A binder for this site on a flavodoxin-like domain-containing protein from Secundilactobacillus faces a mixed chemical problem. Tyrosine, tryptophan and methionine side chains offer greasy surface, but among them lie polar groups that give up water when covered and need new partners in return. The starting design is a helical minibinder of 67 residues.

Target sequence: MTAKNLIAFYSWSGNTEALATAISHLTDSDVYEIKVPADTFSDDMYATSDIAKQQLANNQLPSLSGQVPDVSQYEHVFVGGPTWSGAPSTPVLRFLNAIKDSPVTLIPFYTHAGTAGGYEQAFAKAAAQSHVLKGFGTSGYGVGHAESQVKAWLNRIGID

Starting binder: MTEEEYRRFFQKNLSDGLGPDLSPEEFARSLALMVAALERTAPEEDFPLIRRLAAGELAYHLYRKSQ

Computed backbone of the complex, before any changes:
Amino acid sequence: MTAKNLIAFYSWSGNTEALATAISHLTDSDVYEIKVPADTFSDDMYATSDIAKQQLANNQLPSLSGQVPDVSQYEHVFVGGPTWSGAPSTPVLRFLNAIKDSPVTLIPFYTHAGTAGGYEQAFAKAAAQSHVLKGFGTSGYGVGHAESQVKAWLNRIGID
Amino acid sequence: MTEEEYRRFFQKNLSDGLGPDLSPEEFARSLALMVAALERTAPEEDFPLIRRLAAGELAYHLYRKSQ
């Protein structure tokens, strides 16, 4: 038996995972963590930034660990991650590419350091043929206090 | 919180914007917001430490940008 929704997320620091957990408590959703091989990024933020820039410059999105779920069975797929350079993180971009041939309604969620820039526009571009609803972004240090904002957002976009 | 725990707070939360990619102005603003967030719950005796750590993060960011 499958839930109405899927929540797919990548989290480097744990902040996006916390936001994904808040959404999972308010929705009928299965949860899938987007994982990359252990040596893909560094424990150091500066080294991780350099790696991500090189991945994008070389058009070499990171491999995903494990099996990407079949998204065609879900009414909505939440896709979340940190805001890297005003855009989705490279693991989220790889996940979006992996599901591009199964058009589905996507809902972005993201954590940021004070500004998300053009995250939702970049997300929609990477989502290709899928329909994209209005997303939700918050700071990592605000996520622990975001439950009412998440609930209000879910109501606005019609998710029960 | 210990000094190490405050340092981890800054690193953790800057990473959500991929901090090294931020402009100096964006980075400084992010740090100010984080200081404000910490100081809502931290004891006042920690405020000088929190502010010094934030200043150090900005100085390192500017140094990296000059490379």

All structures and outcomes here are computed, so every change in binding is a prediction rather than a measurement. Each step mutates the parent sequence, the best binder so far, and is compared with it.

## Step 1: Y60H

What happens when tyrosine becomes histidine in helix 3?

Prediction: Y60H decreases predicted affinity. Binder Y60 rests against target Y46, and histidine keeps that contact while adding a hydrogen bond to it. The new bond apparently cannot compensate for a smaller, more polar ring, so Y60 stays.

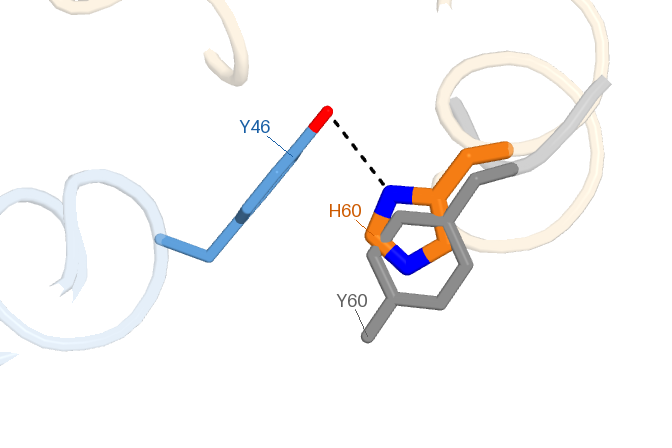
Y60H beside target Y46, with the old side chain gray, the new one orange and target residues blue. These views use one predicted model apiece and draw its polar contacts as dashes; the text counts only contacts that most of the models share.

## Step 2: F9M

How does methionine compare with phenylalanine in helix 1?

Prediction: With F9M, the modelled interface deteriorates sharply. Binder F9 packs against target Y141, whereas methionine finds no stable partner, although binder N13 gains contact with target G140. A rigid ring probably supplies a surface that a flexible chain does not. The mutation is dropped.

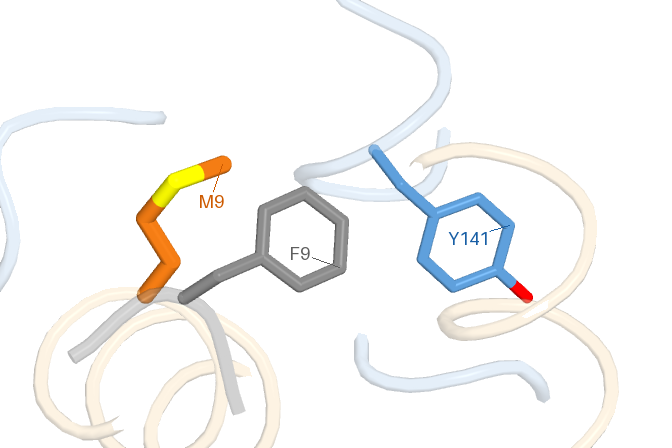
F9M with target Y141.

## Step 3: N13M

What follows from making this helix 1 asparagine hydrophobic?

Prediction: Predicted affinity decreases with N13M. Binder N13 hydrogen-bonds to target N15 and the backbone of target Y141. Methionine lies against target G140 and Y141 but cannot replace those bonds, which plausibly explains the cost. Binder S30 and A37 also lose their packing on target A113 and Y141, respectively. N13 is retained.

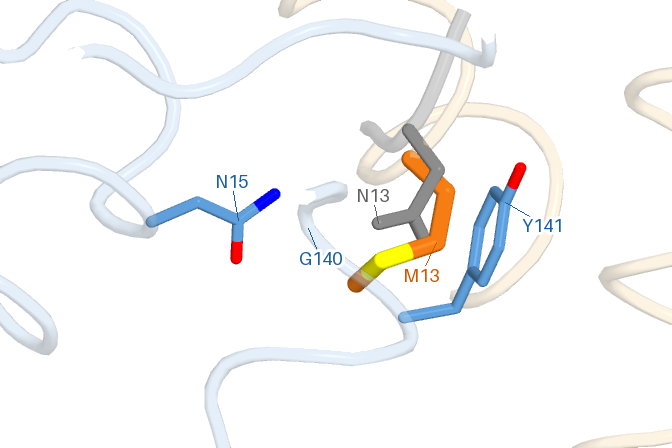
N13M among target N15, G140 and Y141.

## Step 4: Q11R

What does a positive charge do at this helix 1 position?

Prediction: The modelled interface deteriorates under Q11R. Binder Q11 leans on target M45, which arginine only grazes, and binder D16 loses its hydrogen bond to target T111. The charge finds no partner to offset these losses, and the parent sequence stands.

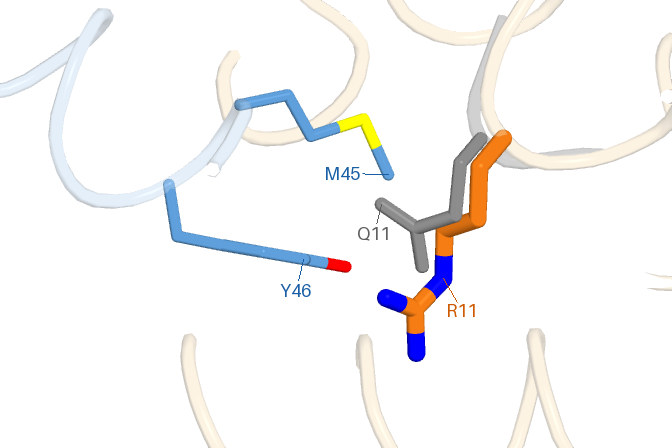
Q11R near target M45 and Y46.

## Step 5: Q11N+L18Y+A37E

How do mutations in helix 1, the following loop and helix 2 combine?

Prediction: Q11N+L18Y+A37E lowers predicted affinity. Binder N11 loses hold of target M45. At loop position 18, tyrosine leaves leucine's place on target S49 and W84 for target S85, G86 and T115. Binder E37 trades packing on target Y141 for a hydrogen bond to target H145.

Binder R40 and H61 gain hydrogen bonds to target H145 and Y46, respectively, yet the lost packing may matter more. No single mutation can be blamed, and none is kept.

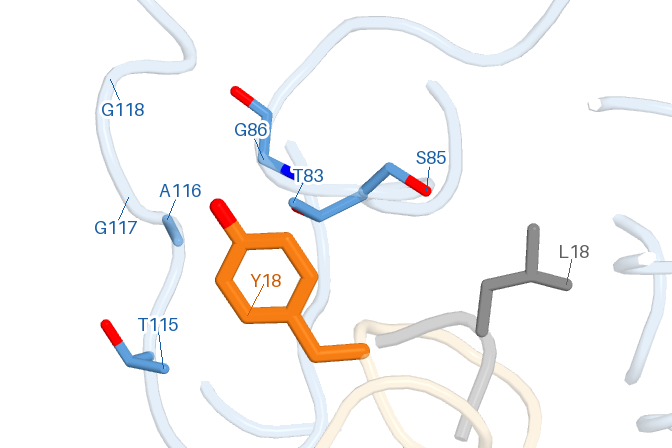
L18Y with target residues including S85, G86 and T115.

## Step 6: L18V

What is the effect of shortening the loop leucine?

Prediction: L18V brings a decrease in predicted affinity. Valine still touches target W84 but no longer reaches target S49, and binder S30 and A37 lose packing too. Hydrophobicity alone seems insufficient here, with leucine's length and shape also counting. L18 remains.

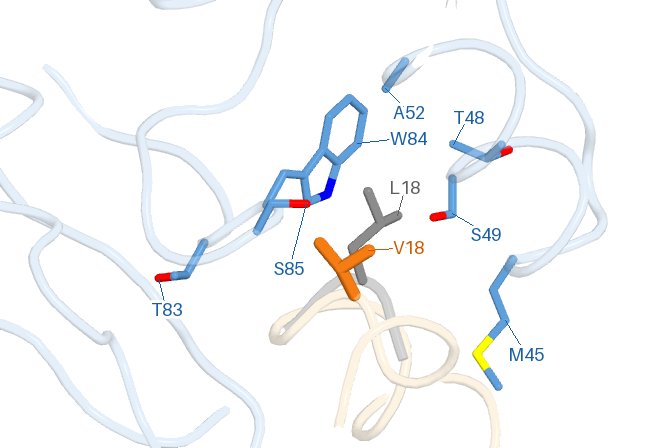
L18V among target residues including S49 and W84.

## Step 7: K12L+N13M+M34L

What comes of placing these hydrophobic residues in helices 1 and 2?

Prediction: K12L+N13M+M34L leaves predicted affinity about the same. Binder position 12 shifts from target S13 and N15 to target W12 and S13. Binder M13 packs on target N15, G140 and Y141 without asparagine's hydrogen bonds, while L34 gives up methionine's contacts with target A113 and Y141.

Elsewhere, binder R8 bonds to the backbone of target D43, and binder F9 leaves target Y141. Since N13M alone is costly, its companions may compensate, but the parent sequence is not replaced.

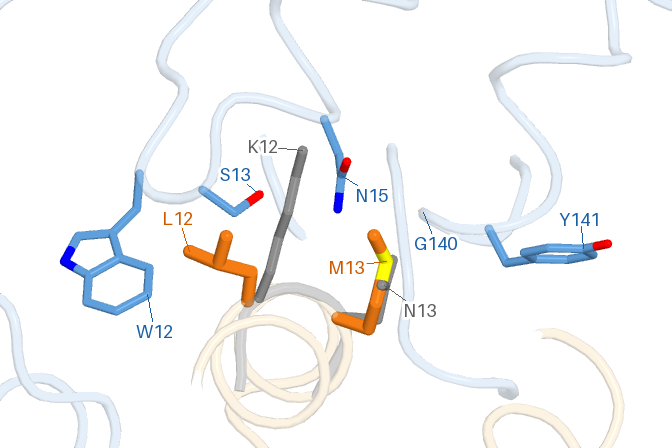
K12L and N13M with target W12, S13, N15, G140 and Y141.

## Step 8: D21Y

How does tyrosine fare in place of the loop aspartate?

Prediction: D21Y makes the modelled interface deteriorate. Binder D21 forms a salt bridge with target K53 and a hydrogen bond with target S85. Tyrosine packs against these residues and bonds to the K53 backbone instead. Either lost charge or added bulk could be responsible. D21 stays.

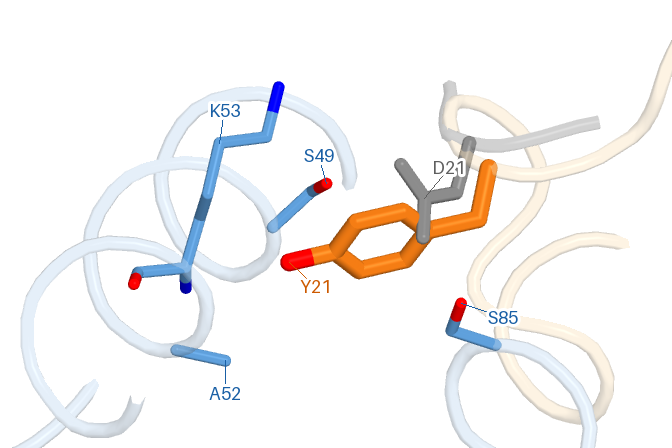
D21Y beside target S49, A52, K53 and S85.

## Step 9: D16S+G17L+A37F

What results from changing neighbours in helix 1 along with a helix 2 alanine?

Prediction: Predicted affinity decreases steeply with D16S+G17L+A37F. Binder D16 hydrogen-bonds to target S13, N15 and T111, and its backbone pairs with that of target T83. Serine retains only packing on target H112. Binder L17 presses on target A113, which glycine merely brushes, and F37 adds target H145 to alanine's contact with Y141.

Dismantling the aspartate's network is a likely cause, though the mutations are not separated. All are discarded.

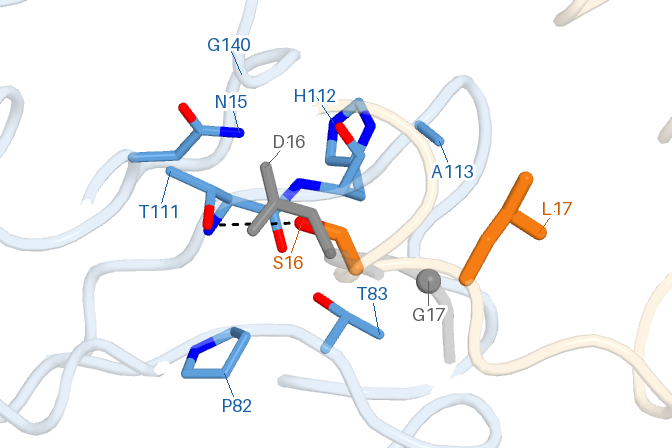
D16S and G17L with target residues including N15, T83, T111, H112 and A113.

## Step 10: D21F

What does a ring without a hydroxyl do at loop position 21?

Prediction: D21F decreases predicted affinity. Phenylalanine lies against target A52, K53 and S85, with neither the salt bridge nor the hydrogen bond. Like tyrosine, it removes charge and adds bulk at once, so the cause remains open. The parent sequence is kept.

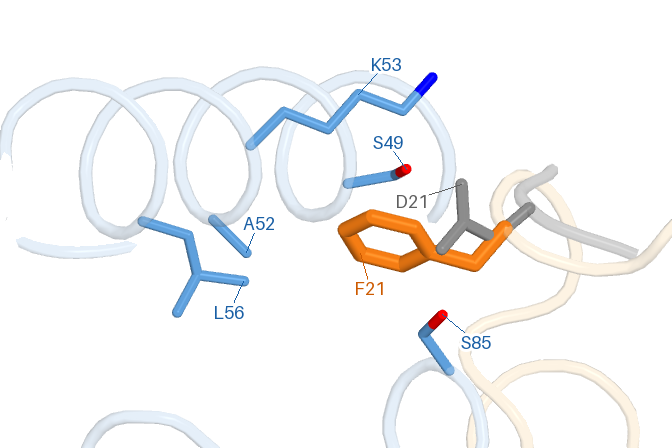
D21F near target residues including A52, K53 and S85.

## Step 11: D21S

And what about a small, neutral side chain there?

Prediction: The modelled interface holds roughly steady with D21S. Serine keeps the hydrogen bond to target S85, while the salt bridge to target K53 disappears, as does binder D16's bond to target T111. This suggests that the rings suffer from their bulk more than from the missing charge. With no gain, D21 stays.

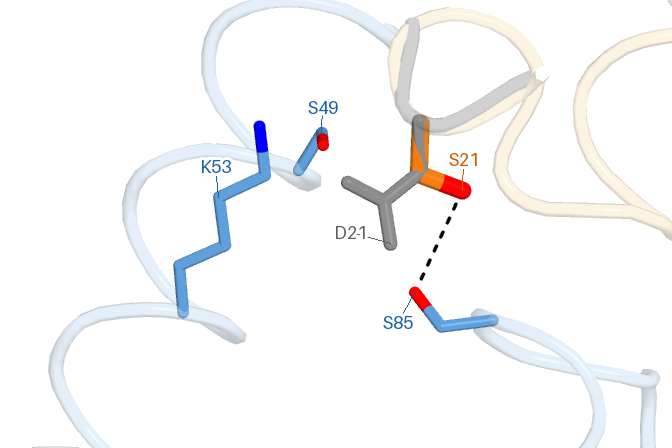
D21S with target S49, K53 and S85.

## Step 12: G19Q+F27Y+M34K

How does the binder respond to more polar residues in the loop and helix 2?

Prediction: G19Q+F27Y+M34K greatly decreases predicted affinity, and no reliable bound arrangement emerges. In the parent sequence, G19 and F27 only skim target M45 and Y46, respectively, while M34 lies on target A113 and Y141. Replacing glycine might strain the loop, but without a trustworthy structure the contacts cannot explain the result. The set is dropped.

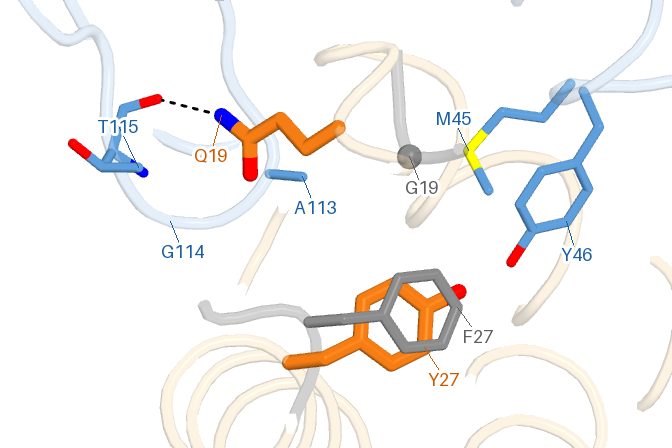
G19Q and F27Y with target residues including M45 and Y46.

## Step 13: F9H

How does histidine serve at position 9 of helix 1?

Prediction: Predicted affinity falls with F9H. Like methionine, histidine fails to maintain contact with target Y141. Being aromatic is apparently not enough, and phenylalanine's larger nonpolar face seems the better match. F9 remains.

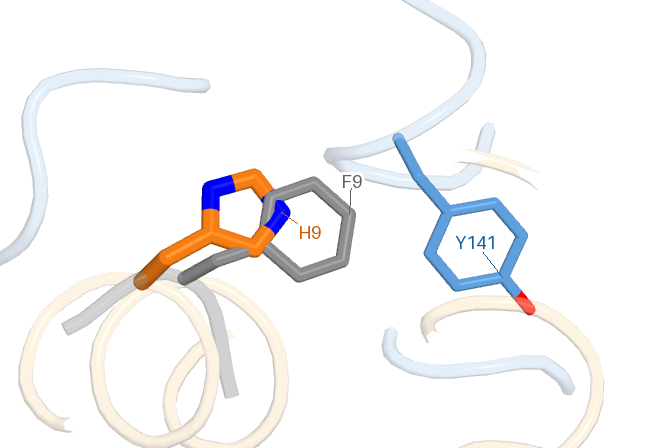
F9H with target Y141.

## Step 14: M34W

What happens when the helix 2 methionine becomes tryptophan?

Prediction: The modelled interface deteriorates with M34W. Tryptophan keeps contact with target Y141 but exchanges target A113 for S139. Binder N13 stops packing on target Y141, and binder S30 on target A113, hinting that the large ring displaces its neighbours. It is not adopted.

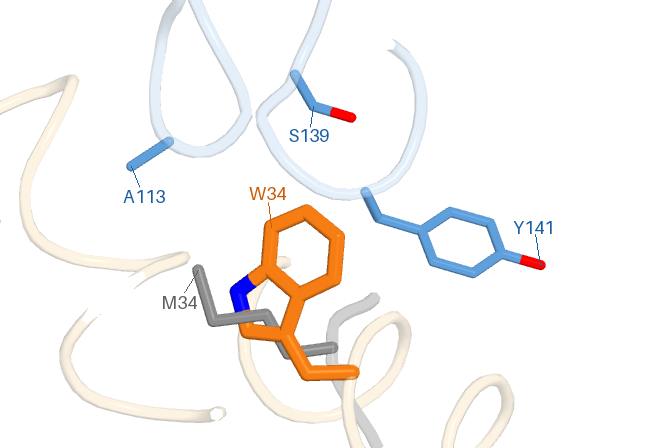
M34W among target A113, S139 and Y141.

## Step 15: M34Q

What does glutamine do in the same place?

Prediction: M34Q increases predicted affinity. Glutamine stays against target Y141 and lets go of target A113, while binder N13 gains packing on target G140. A slender, neutral side chain with a polar tip may suit this spot, though the contacts do not clearly explain the gain. M34Q enters the parent sequence.

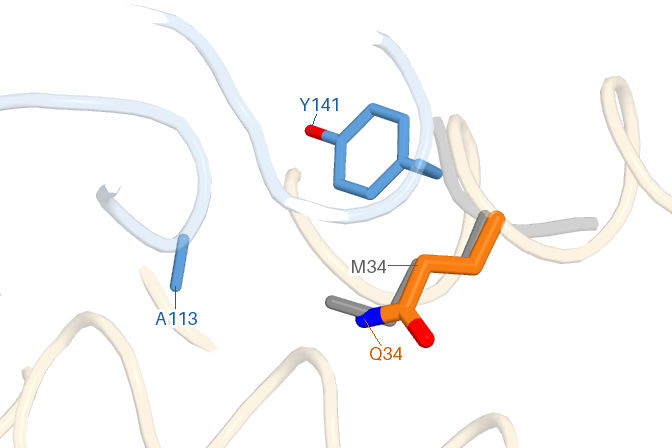
M34Q with target A113 and Y141.

## Step 16: L33V

How does valine compare with the neighbouring leucine in helix 2?

Prediction: L33V reduces predicted affinity. Valine, like leucine, touches target Y141, but binder S30 loses its packing on target A113. Valine is shorter and branches close to the backbone, which suits helices poorly, so it may seat helix 2 less well. The mutation is left behind.

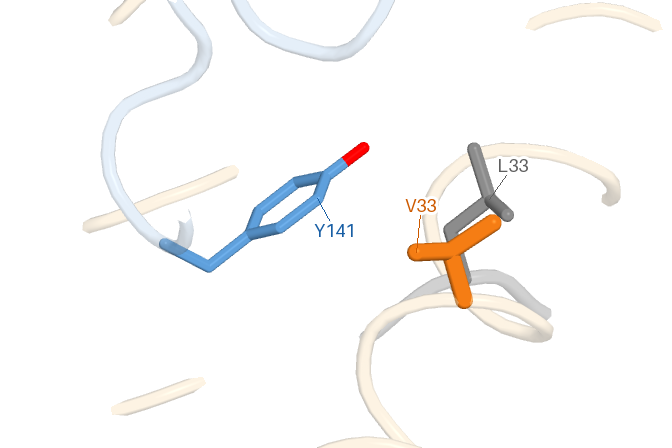
L33V beside target Y141.

## Step 17: S15G

What is the effect of removing a side chain from helix 1?

Prediction: The modelled interface improves with S15G. Binder S15 packs on target W12 and M45, whereas glycine makes a backbone hydrogen bond to target W84. Binder D16 gains packing on target P82, and binder F27 on target M45. Glycine usually destabilizes helices, but here it probably lets the backbone settle closer. S15G is carried forward.

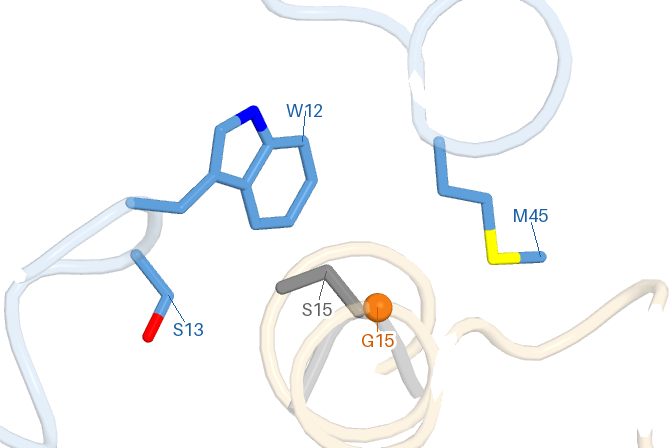
S15G near target W12, S13 and M45.

## Step 18: D21A

What happens when loop position 21 is trimmed to alanine?

Prediction: Predicted affinity is essentially unchanged by D21A. Alanine makes only glancing contact with target S49, K53 and S85, giving up the salt bridge and hydrogen bond. Those interactions seem to add little, perhaps because water competes for them, which again points to bulk as the trouble with rings. D21 is retained.

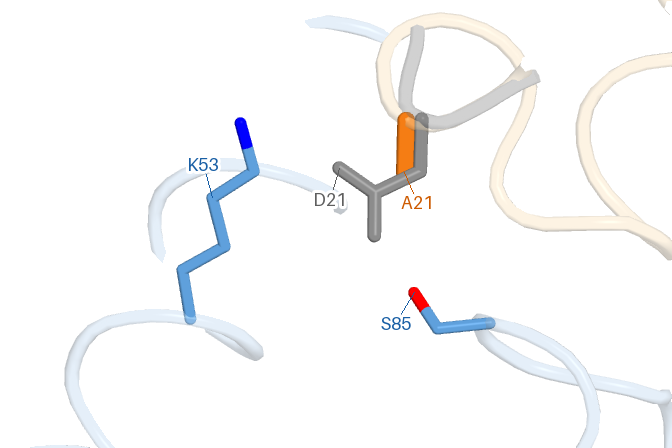
D21A with target K53 and S85.

## Step 19: L33E+G56A+H61F

How does a glutamate in helix 2 combine with mutations in helix 3?

Prediction: L33E+G56A+H61F raises predicted affinity. Binder E33 preserves leucine's packing on target Y141 and adds a hydrogen bond to it. Binder position 56 has no lasting target contact before or after, and position 61 remains at the fringe of target Y46.

The new bond may help, and alanine may steady helix 3, but the credit cannot be divided. All three mutations are kept.

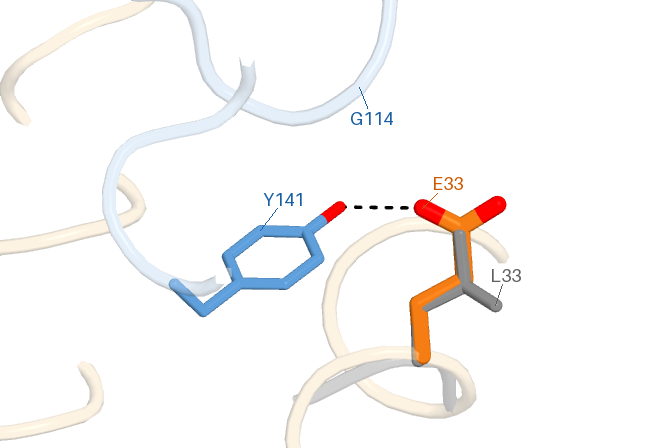
L33E with target G114 and Y141.

## What this target wants

The best design overall carries S15G+L33E+M34Q+G56A+H61F. Its predicted affinity is far higher than that of the starting binder, and its interface is modelled with confidence.

Final binder: MTEEEYRRFFQKNLGDGLGPDLSPEEFARSLAEQVAALERTAPEEDFPLIRRLAAAELAYFLYRKSQ

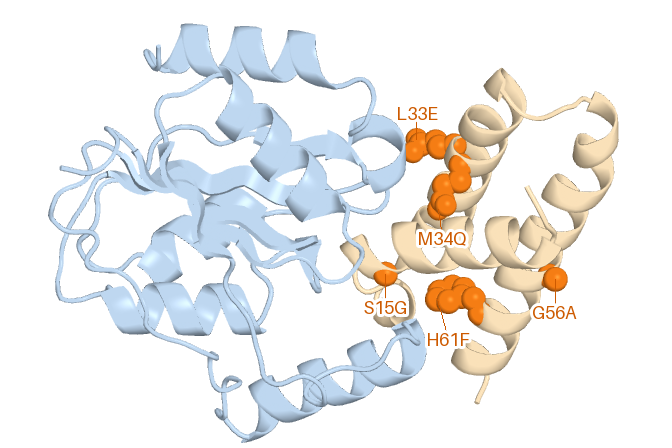
The final complex, with the target pale blue, the binder pale orange and side chains that differ from the start as orange spheres.

The predictions favor a polar anchor flanked by well-fitted packing. Binder D16 appears to be that anchor, bonding to target S13, N15, T83 and T111, although it is never mutated alone. Beside it, glycine at binder position 15 seems to allow a close approach.

Around target Y141, the preferred binder residues are a nonpolar ring at 9, a hydrogen-bonding asparagine at 13 and a slender glutamine at 34, with glutamate at 33 favored as part of a combination. Elsewhere, binder L18 fits against target S49 and W84, binder Q11 against target M45, and binder Y60 against target Y46. Binder position 21 accepts small side chains, charged or not.

The predictions argue against large rings at binder positions 21 and 34, valine at 18 or 33, arginine at 11, methionine at 9, and histidine at 9 or 60. An extra hydrogen bond is not favored in itself, and seems most useful when the packing around it survives.